The target is a heavy metal-binding domain-containing protein from Capnocytophaga.

Target sequence: MDLIQKVLLQEHYFMQKVREAKDSALAELQQRAAQKGANAIVGIDLDYETVGANGGMLMVTVSGTAVVI

Starting antibody Fv, numbered sequentially along each chain: VH: QVQLQQSGAELAKPGASVNLSCKASGYTFADHFMHWVKQRPGQGLEWIGYILAEFNFKSYNQQFKDKATLTADKSSSTAYMQLSRLTYEDSSVYYCARLLYYDPDTGYLKSVWGTGTTVTVSS VL: DVLMTQIPLSLPVSLGDQASISCRSSQNLLNSHGDNILEWYLQKPGQSPKLLIYKASNRYSGVPDRFSGSGSGTDFTLKISRVEAEDLGVYYCFQSFFFRSTFGSGTKLEIK

Folding the sequences together gives this model.
Amino acid sequence: MDLIQKVLLQEHYFMQKVREAKDSALAELQQRAAQKGANAIVGIDLDYETVGANGGMLMVTVSGTAVVI
Amino acid sequence: QVQLQQSGAELAKPGASVNLSCKASGYTFADHFMHWVKQRPGQGLEWIGYILAEFNFKSYNQQFKDKATLTADKSSSTAYMQLSRLTYEDSSVYYCARLLYYDPDTGYLKSVWGTGTTVTVSS
Amino acid sequence: DVLMTQIPLSLPVSLGDQASISCRSSQNLLNSHGDNILEWYLQKPGQSPKLLIYKASNRYSGVPDRFSGSGSGTDFTLKISRVEAEDLGVYYCFQSFFFRSTFGSGTKLEIK
Repeated sequence: MDLIQKVLLQEHYFMQKVREAKDSALAELQQRAAQKGANAIVGIDLDYETVGANGGMLMVTVSGTAVVI
Repeated sequence: QVQLQQSGAELAKPGASVNLSCKASGYTFADHFMHWVKQRPGQGLEWIGYILAEFNFKSYNQQFKDKATLTADKSSSTAYMQLSRLTYEDSSVYYCARLLYYDPDTGYLKSVWGTGTTVTVSS
Repeated sequence: DVLMTQIPLSLPVSLGDQASISCRSSQNLLNSHGDNILEWYLQKPGQSPKLLIYKASNRYSGVPDRFSGSGSGTDFTLKISRVEAEDLGVYYCFQSFFFRSTFGSGTKLEIK
């Protein structure tokens, strides 16, 4: 058995959630742009907000401009 | 060795703004949370918020969301906090800290605090 | 946001005494991985705070074994088996279970 010790901190789970939220939001934006016939997105802006009574939830907002180049 | 170098003392008037800085060395800045903490003279610690520079992700104590603005510059490994619309109650020591993190280079958990920046708001 | 309450606010001791400090959270701090996301910090006079205990019961590197943390969920305790002069200062519990963190009210350990 390997003796490699992994120490997982709460901040690692936070970082994973932020990354997943970013990737999911960007994938959604890309899908919507492609449905409009675009082949690129410019001016992408991501905003994160901690929400809920104790800050237990993460909200991500993404925007961008779909273009044909 | 991980170090957090905080900017020097600030003297400001009520209604003004100040910018505090926290320069990190000895670790990868962008993928770790930088916390900011307030301590009024003779009082306890108040958590202000943190920033994760890689994502520009920020979280704030609700009492500070209209007082403090956290930013970071990845190229200089520096975190910033702007305090706006200063009042006498903003007179405090302000710490930056990497409260608890894993250092993959050494394989150890680490905790590092800056030495604090004193802000004095006086007319 | 989460309220972190410490008892007592002031704890006068003699050197060599055992000391016990309580921290209560308004919310459960036990995460889905079985870890209590609760830390203890010590701030000595004129110094920045420093970490003592993480995940409720794990000593940070270099922290003497006379420090021990216990508890789970909402109730946590820090014990010092034999108080030394270097242990004097203010102790804070800290939760980072949620995206918004909270320090406890603080407990001052001081000589009688």

All structures and binding outcomes here are computer predictions, not measurements.

## Mutant 1

The light N31D, F98W and R100V variant is predicted to bind far worse than the starting design and is dropped. Originally, light N31 hydrogen-bonds to target Q10, light F98 rests against target N54 and G55, and light R100 hydrogen-bonds to target T50 and G52. Valine's side chain cannot make such bonds, but the mutant has no reliable modelled position, so the cause stays open.

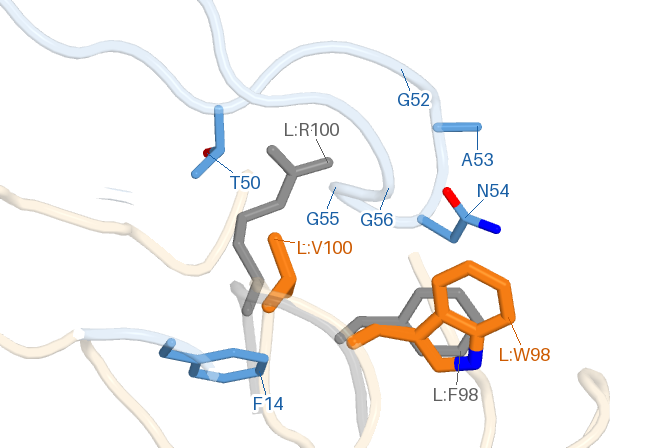
Light R100V and F98W near target T50, G52, N54 and G55, with old side chains gray, new ones orange and target residues blue. These views use one predicted model apiece and draw its polar contacts as dashes; the description keeps to bonds found in a majority of the models.

## Mutant 2

Against the starting design, heavy S59V with light F97Y and F99L is at a large predicted disadvantage. Heavy V59 touches target T50 without serine's hydrogen bond, while light Y97 keeps the backbone bond to target Q10. Light F99 spans target F14, T50 and G55 through L58, but leucine reaches only F14 and T50. The smaller side chain may underfill this site.

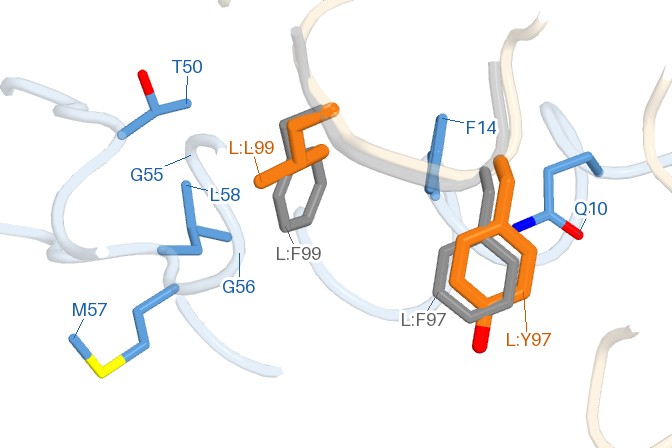
Light F99L and F97Y near target Q10, F14, T50 and L58.

## Mutant 3

Heavy L100I with light S96A and F99L is predicted to be unfavorable. Heavy 100 still meets target L9, and light 96 remains marginal. This time light L99 retains target M57, L58 and the backbone bond to G55, though it gives up packing against G55 and G56. That fuller fit may explain the milder loss.

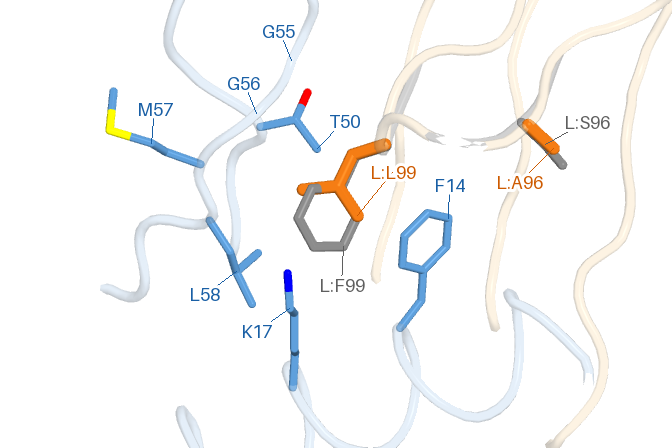
Light F99L and S96A near target F14, G55, G56 and M57.

## Mutant 4

The heavy F33Y, heavy E54Y and light F99I variant is dropped, with far weaker predicted binding. No dependable complex emerges. The substitutions add a hydroxyl beside target E11 and F14, remove the charge behind heavy E54's salt bridge to target R19, and again take the ring from light 99. Any of these could contribute.

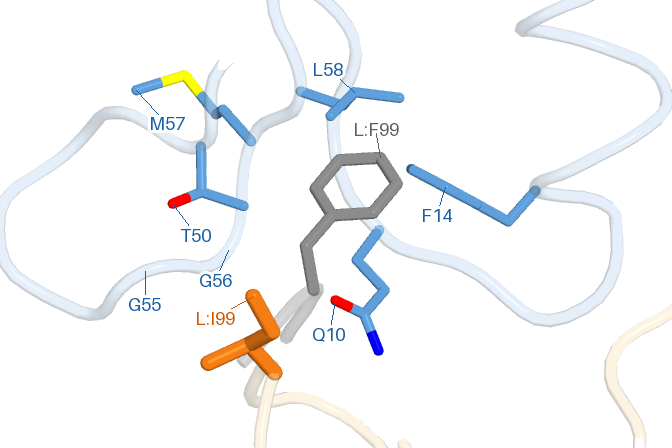
Light F99I near target F14, T50, M57 and L58.

## Mutant 5

Heavy F55W and N56R with light F97Y lose to the starting design in predicted binding. Heavy F55 lies between target helix residues V18, R19 and K22 and strand residue Y48. Tryptophan keeps the helix but loses Y48, perhaps because its larger ring sits differently. Heavy 56 only grazes target Y48 in either form, and light 97 keeps its backbone bond.

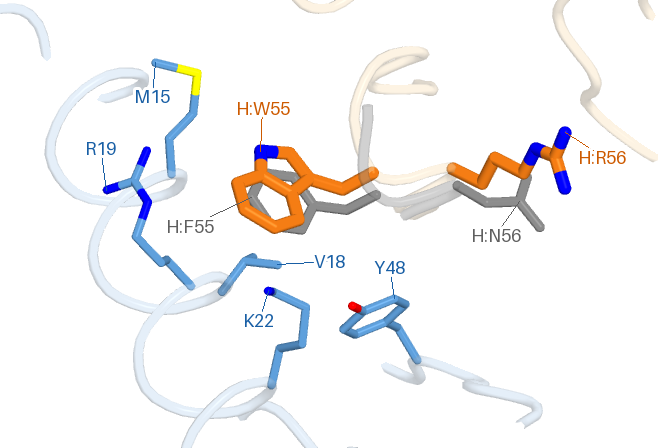
Heavy F55W and N56R near target V18, R19, K22 and Y48.

## Mutant 6

Heavy D31N and F33Y with light F98I are strongly unfavorable in the prediction, which finds no convincing arrangement. Heavy D31 only brushes target M15 to begin with, so the other substitutions are likelier causes. Heavy F33Y recurs from mutant 4, and light F98I removes a flat ring from target N54 and G55.

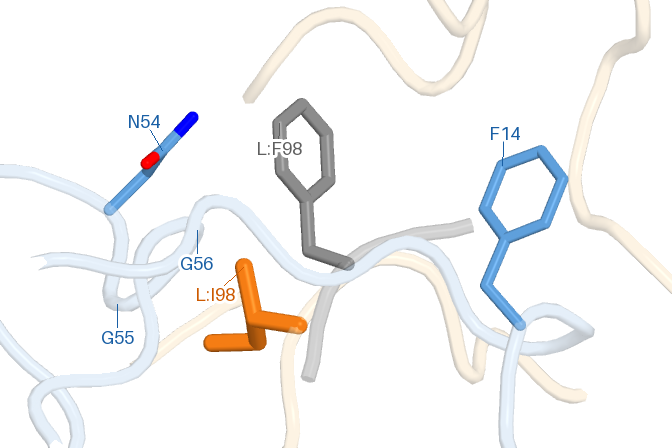
Light F98I near target N54, G55 and G56.

## Mutant 7

The heavy Y50I, heavy L100Y and light K55R variant is expected to bind far worse and is set aside. Heavy 50 loses its faint touch on target F14, and light 55 loses its hydrogen bond to the backbone of target L8. Heavy Y100 still meets target L9, but light F99 separates from target G55, suggesting a disturbance that spreads across the interface.

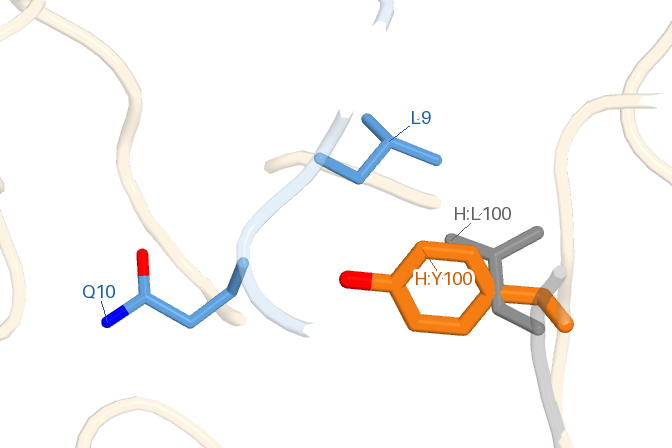
Heavy L100Y near target L9 and Q10.

## Mutant 8

Between the starting design and heavy L100P with light I37M and F97V, predicted binding favors the starting design. Both light positions keep their contacts with target Q10. Proline at heavy 100, short and rigid, hardly reaches target L9. That lost hydrophobic contact may outweigh a new hydrogen bond from heavy H32 to target E11.

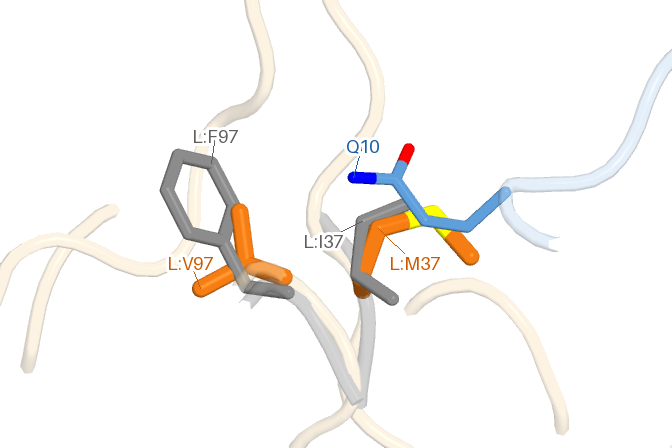
Light F97V and I37M near target Q10.

## Mutant 9

Heavy F33I and S59P with light N31R are predicted to be favorable, and this becomes the best design so far. Heavy I33 gives up target F14 but gains a backbone hydrogen bond to target E11, which heavy H32 now also bonds to and leans against. The smaller side chain may let this loop approach the glutamate.

Heavy P59 replaces a hydrogen bond to target T50 with packing, and light R31 keeps target Q10 while adding Y13. Light K55 loses its bond to target L8. No substitution can be credited alone.

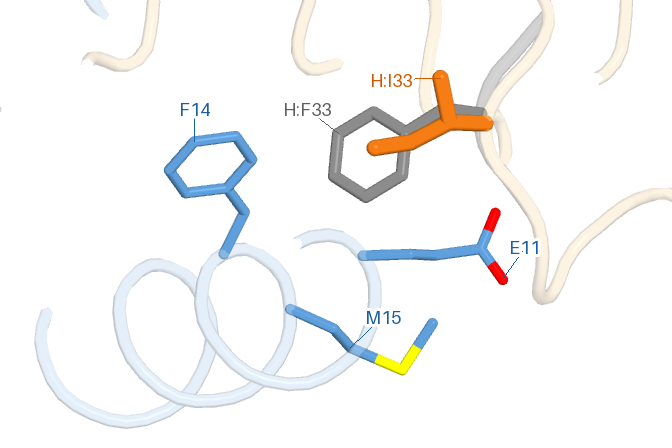
Heavy F33I near target E11, F14 and M15.

## Mutant 10

The light Q27T, R31S and F99Y variant, built on mutant 9, is predicted to bind better still and is carried forward. Light T27 retreats from target N54, and light S31 lets go of target Q10 and Y13. Light Y99 preserves the aromatic contact with target F14, T50 and G56 through L58, but loses K17 and the backbone bond to G55. Although light V2 regains a backbone bond to target N54, these contacts do not readily explain the improvement.

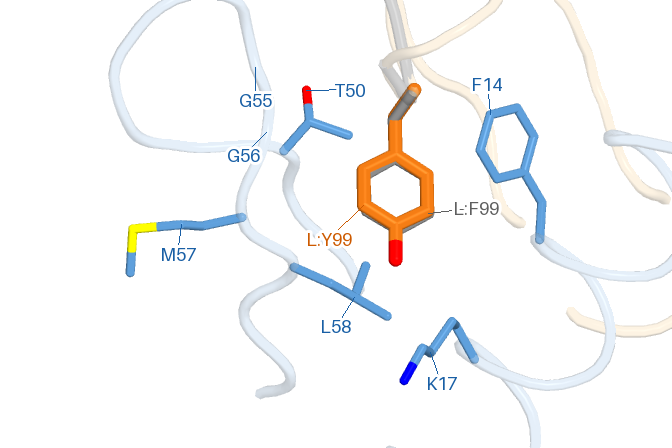
Light F99Y near target F14, T50, M57 and L58.

## Mutant 11

Heavy F57M with light K55P and R100H falls behind the best design so far, mutant 10, in predicted binding. Heavy M57 keeps target V18, Y48 and L58 but misses T50. Light H100 hydrogen-bonds to target T50 but no longer to its backbone. Looser hold on this strand may outweigh the new packing of light H100 against target N54 and G55 and of light P55 against target V7.

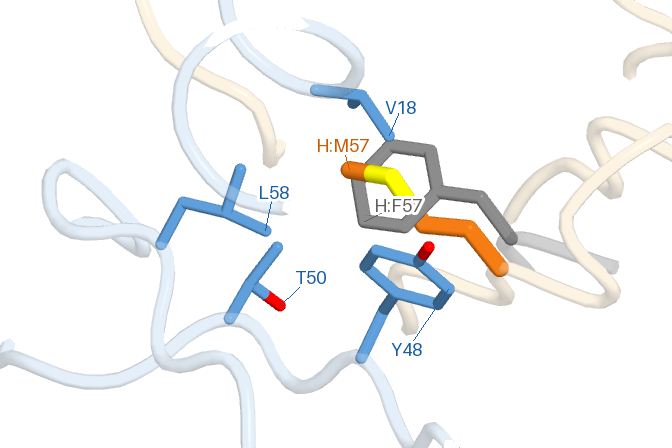
Heavy F57M near target V18, Y48, T50 and L58.

## Mutant 12

Heavy I33T and L52N with light Y99N are predicted to be highly unfavorable, and the complex cannot be placed with confidence. The original side chains cover target E11, M15 and the F14 patch, respectively. Every replacement is more polar, so lost hydrophobic burial is a plausible cause.

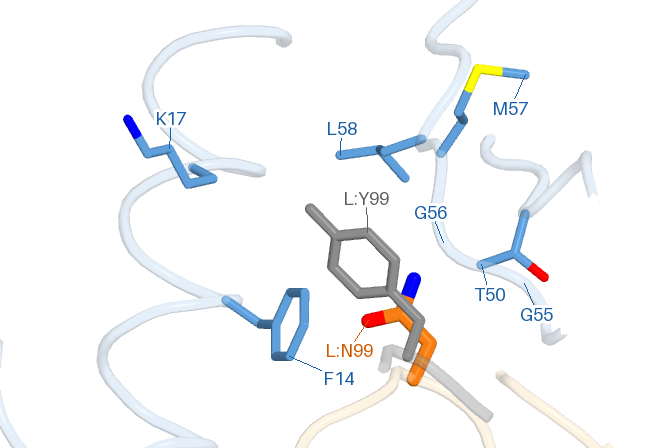
Light Y99N near target F14, T50, M57 and L58.

## Mutant 13

The heavy I33N, heavy Y102T and light T27L variant is dropped, with much poorer predicted binding. Heavy N33 touches target E11 without the backbone bond, and heavy H32 loses its packing there. Heavy T102 exchanges tyrosine's contact with target D2 and K6 for a hydrogen bond to the V7 backbone. Light L27 reaches target N54 as light V2 leaves it. The gains apparently fail to cover the losses.

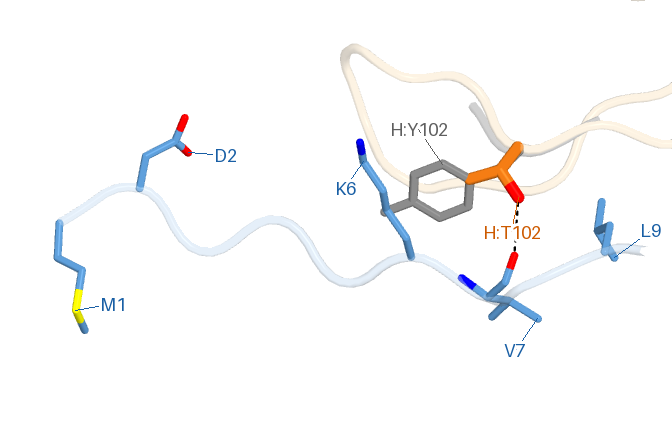
Heavy Y102T near target D2, K6 and V7.

## Mutant 14

Heavy G107N with light F97Y and Y99F ties with mutant 10 in predicted binding, so mutant 10 stays. Heavy N107 adds a backbone bond to target M1, and light Y97 keeps its own to target Q10. Light F99 covers the same patch as tyrosine, plus target K17. Unless effects cancel, the ring at light 99 matters more than its hydroxyl, and light F97Y is probably not behind the earlier losses.

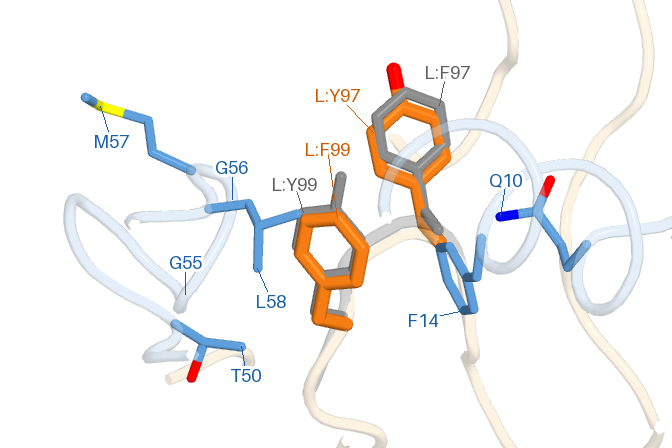
Light Y99F and F97Y near target Q10, F14 and L58.

## Mutant 15

Heavy H32F, F55V and F57A are very unfavorable in the prediction, leaving no credible docked structure. Phenylalanine cannot reproduce heavy H32's side-chain hydrogen bonding with target E11. Valine and alanine are probably too small to replace the rings covering target V18, Y48 and their neighbors.

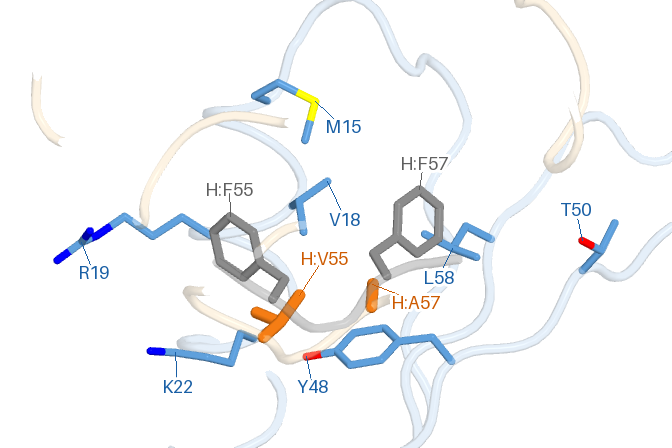
Heavy F55V and F57A near target V18, Y48 and L58.

## Mutant 16

The heavy Y102E, heavy Y108W and light Y99N variant is also dropped, with far worse predicted binding and no trustworthy placement. Heavy Y108 has no stable target contact to lose. Glutamate at heavy 102 could be repelled by target D2, despite nearby K6, and asparagine again strips the ring from light 99.

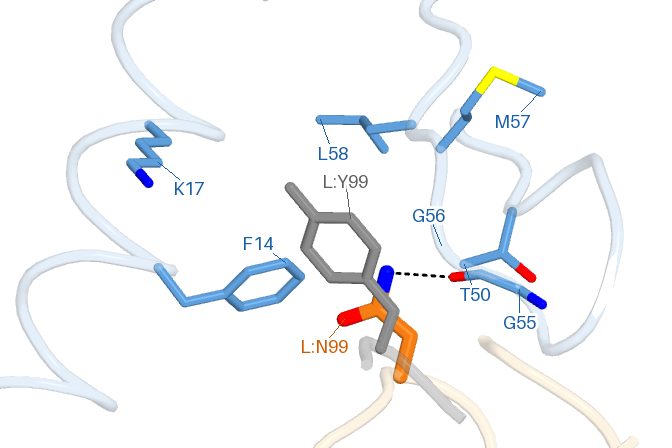
Light Y99N near target F14, G56, M57 and L58.

## Mutant 17

Against mutant 10, heavy Y50V, F55H and Y108L are at a large predicted disadvantage. Heavy H55 keeps target M15 and V18 but loses R19, K22 and Y48. Heavy V50 now meets target F14, while heavy 108 stays clear. Target Q10 shifts from light I37, S96 and F97 to heavy I33 and H35, suggesting that the antibody sits differently.

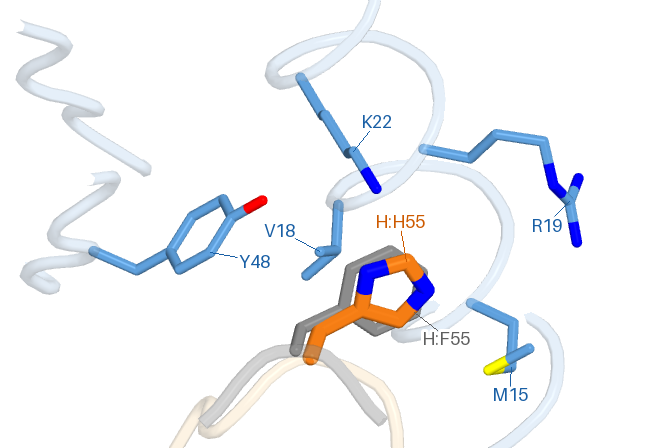
Heavy F55H near target M15, V18, R19, K22 and Y48.

## What the predictions favor

The best design overall is mutant 10, with a moderately confident predicted interface. Relative to the start, it carries heavy F33I and S59P and light Q27T, N31S and F99Y.

Final sequence: VH: QVQLQQSGAELAKPGASVNLSCKASGYTFADHIMHWVKQRPGQGLEWIGYILAEFNFKPYNQQFKDKATLTADKSSSTAYMQLSRLTYEDSSVYYCARLLYYDPDTGYLKSVWGTGTTVTVSS VL: DVLMTQIPLSLPVSLGDQASISCRSSTNLLSSHGDNILEWYLQKPGQSPKLLIYKASNRYSGVPDRFSGSGSGTDFTLKISRVEAEDLGVYYCFQSFFYRSTFGSGTKLEIK

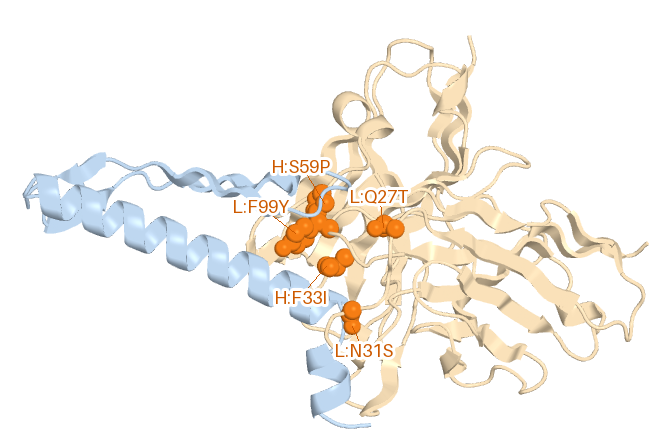
The final complex, with the target pale blue, the binder pale orange and side chains that differ from the start as orange spheres.

Because substitutions come in groups, each preference is an inference. The predictions favor aromatic rings where the target's helix meets its strands: phenylalanine or tyrosine at light 99 over target F14, T50, M57 and L58, and phenylalanines at heavy 55 and 57 around target V18 and Y48. Leucines at heavy 52 and 100 cover target M15 and L9, and tyrosine at heavy 102 meets target D2 and K6.

Polar target residues appear to want well-placed partners. Target E11 takes hydrogen bonds from heavy H32 and the backbone of heavy I33, plus a salt bridge from heavy R98. Target Q10 bonds to the backbone of light 96 and 97, which may explain why the side chain at light 97 can vary. Target T50 pairs with light R100.

The predictions argue against non-aromatic residues at light 99, smaller side chains at heavy 55 and 57, tryptophan at heavy 55, and tyrosine or small polar residues at heavy 33.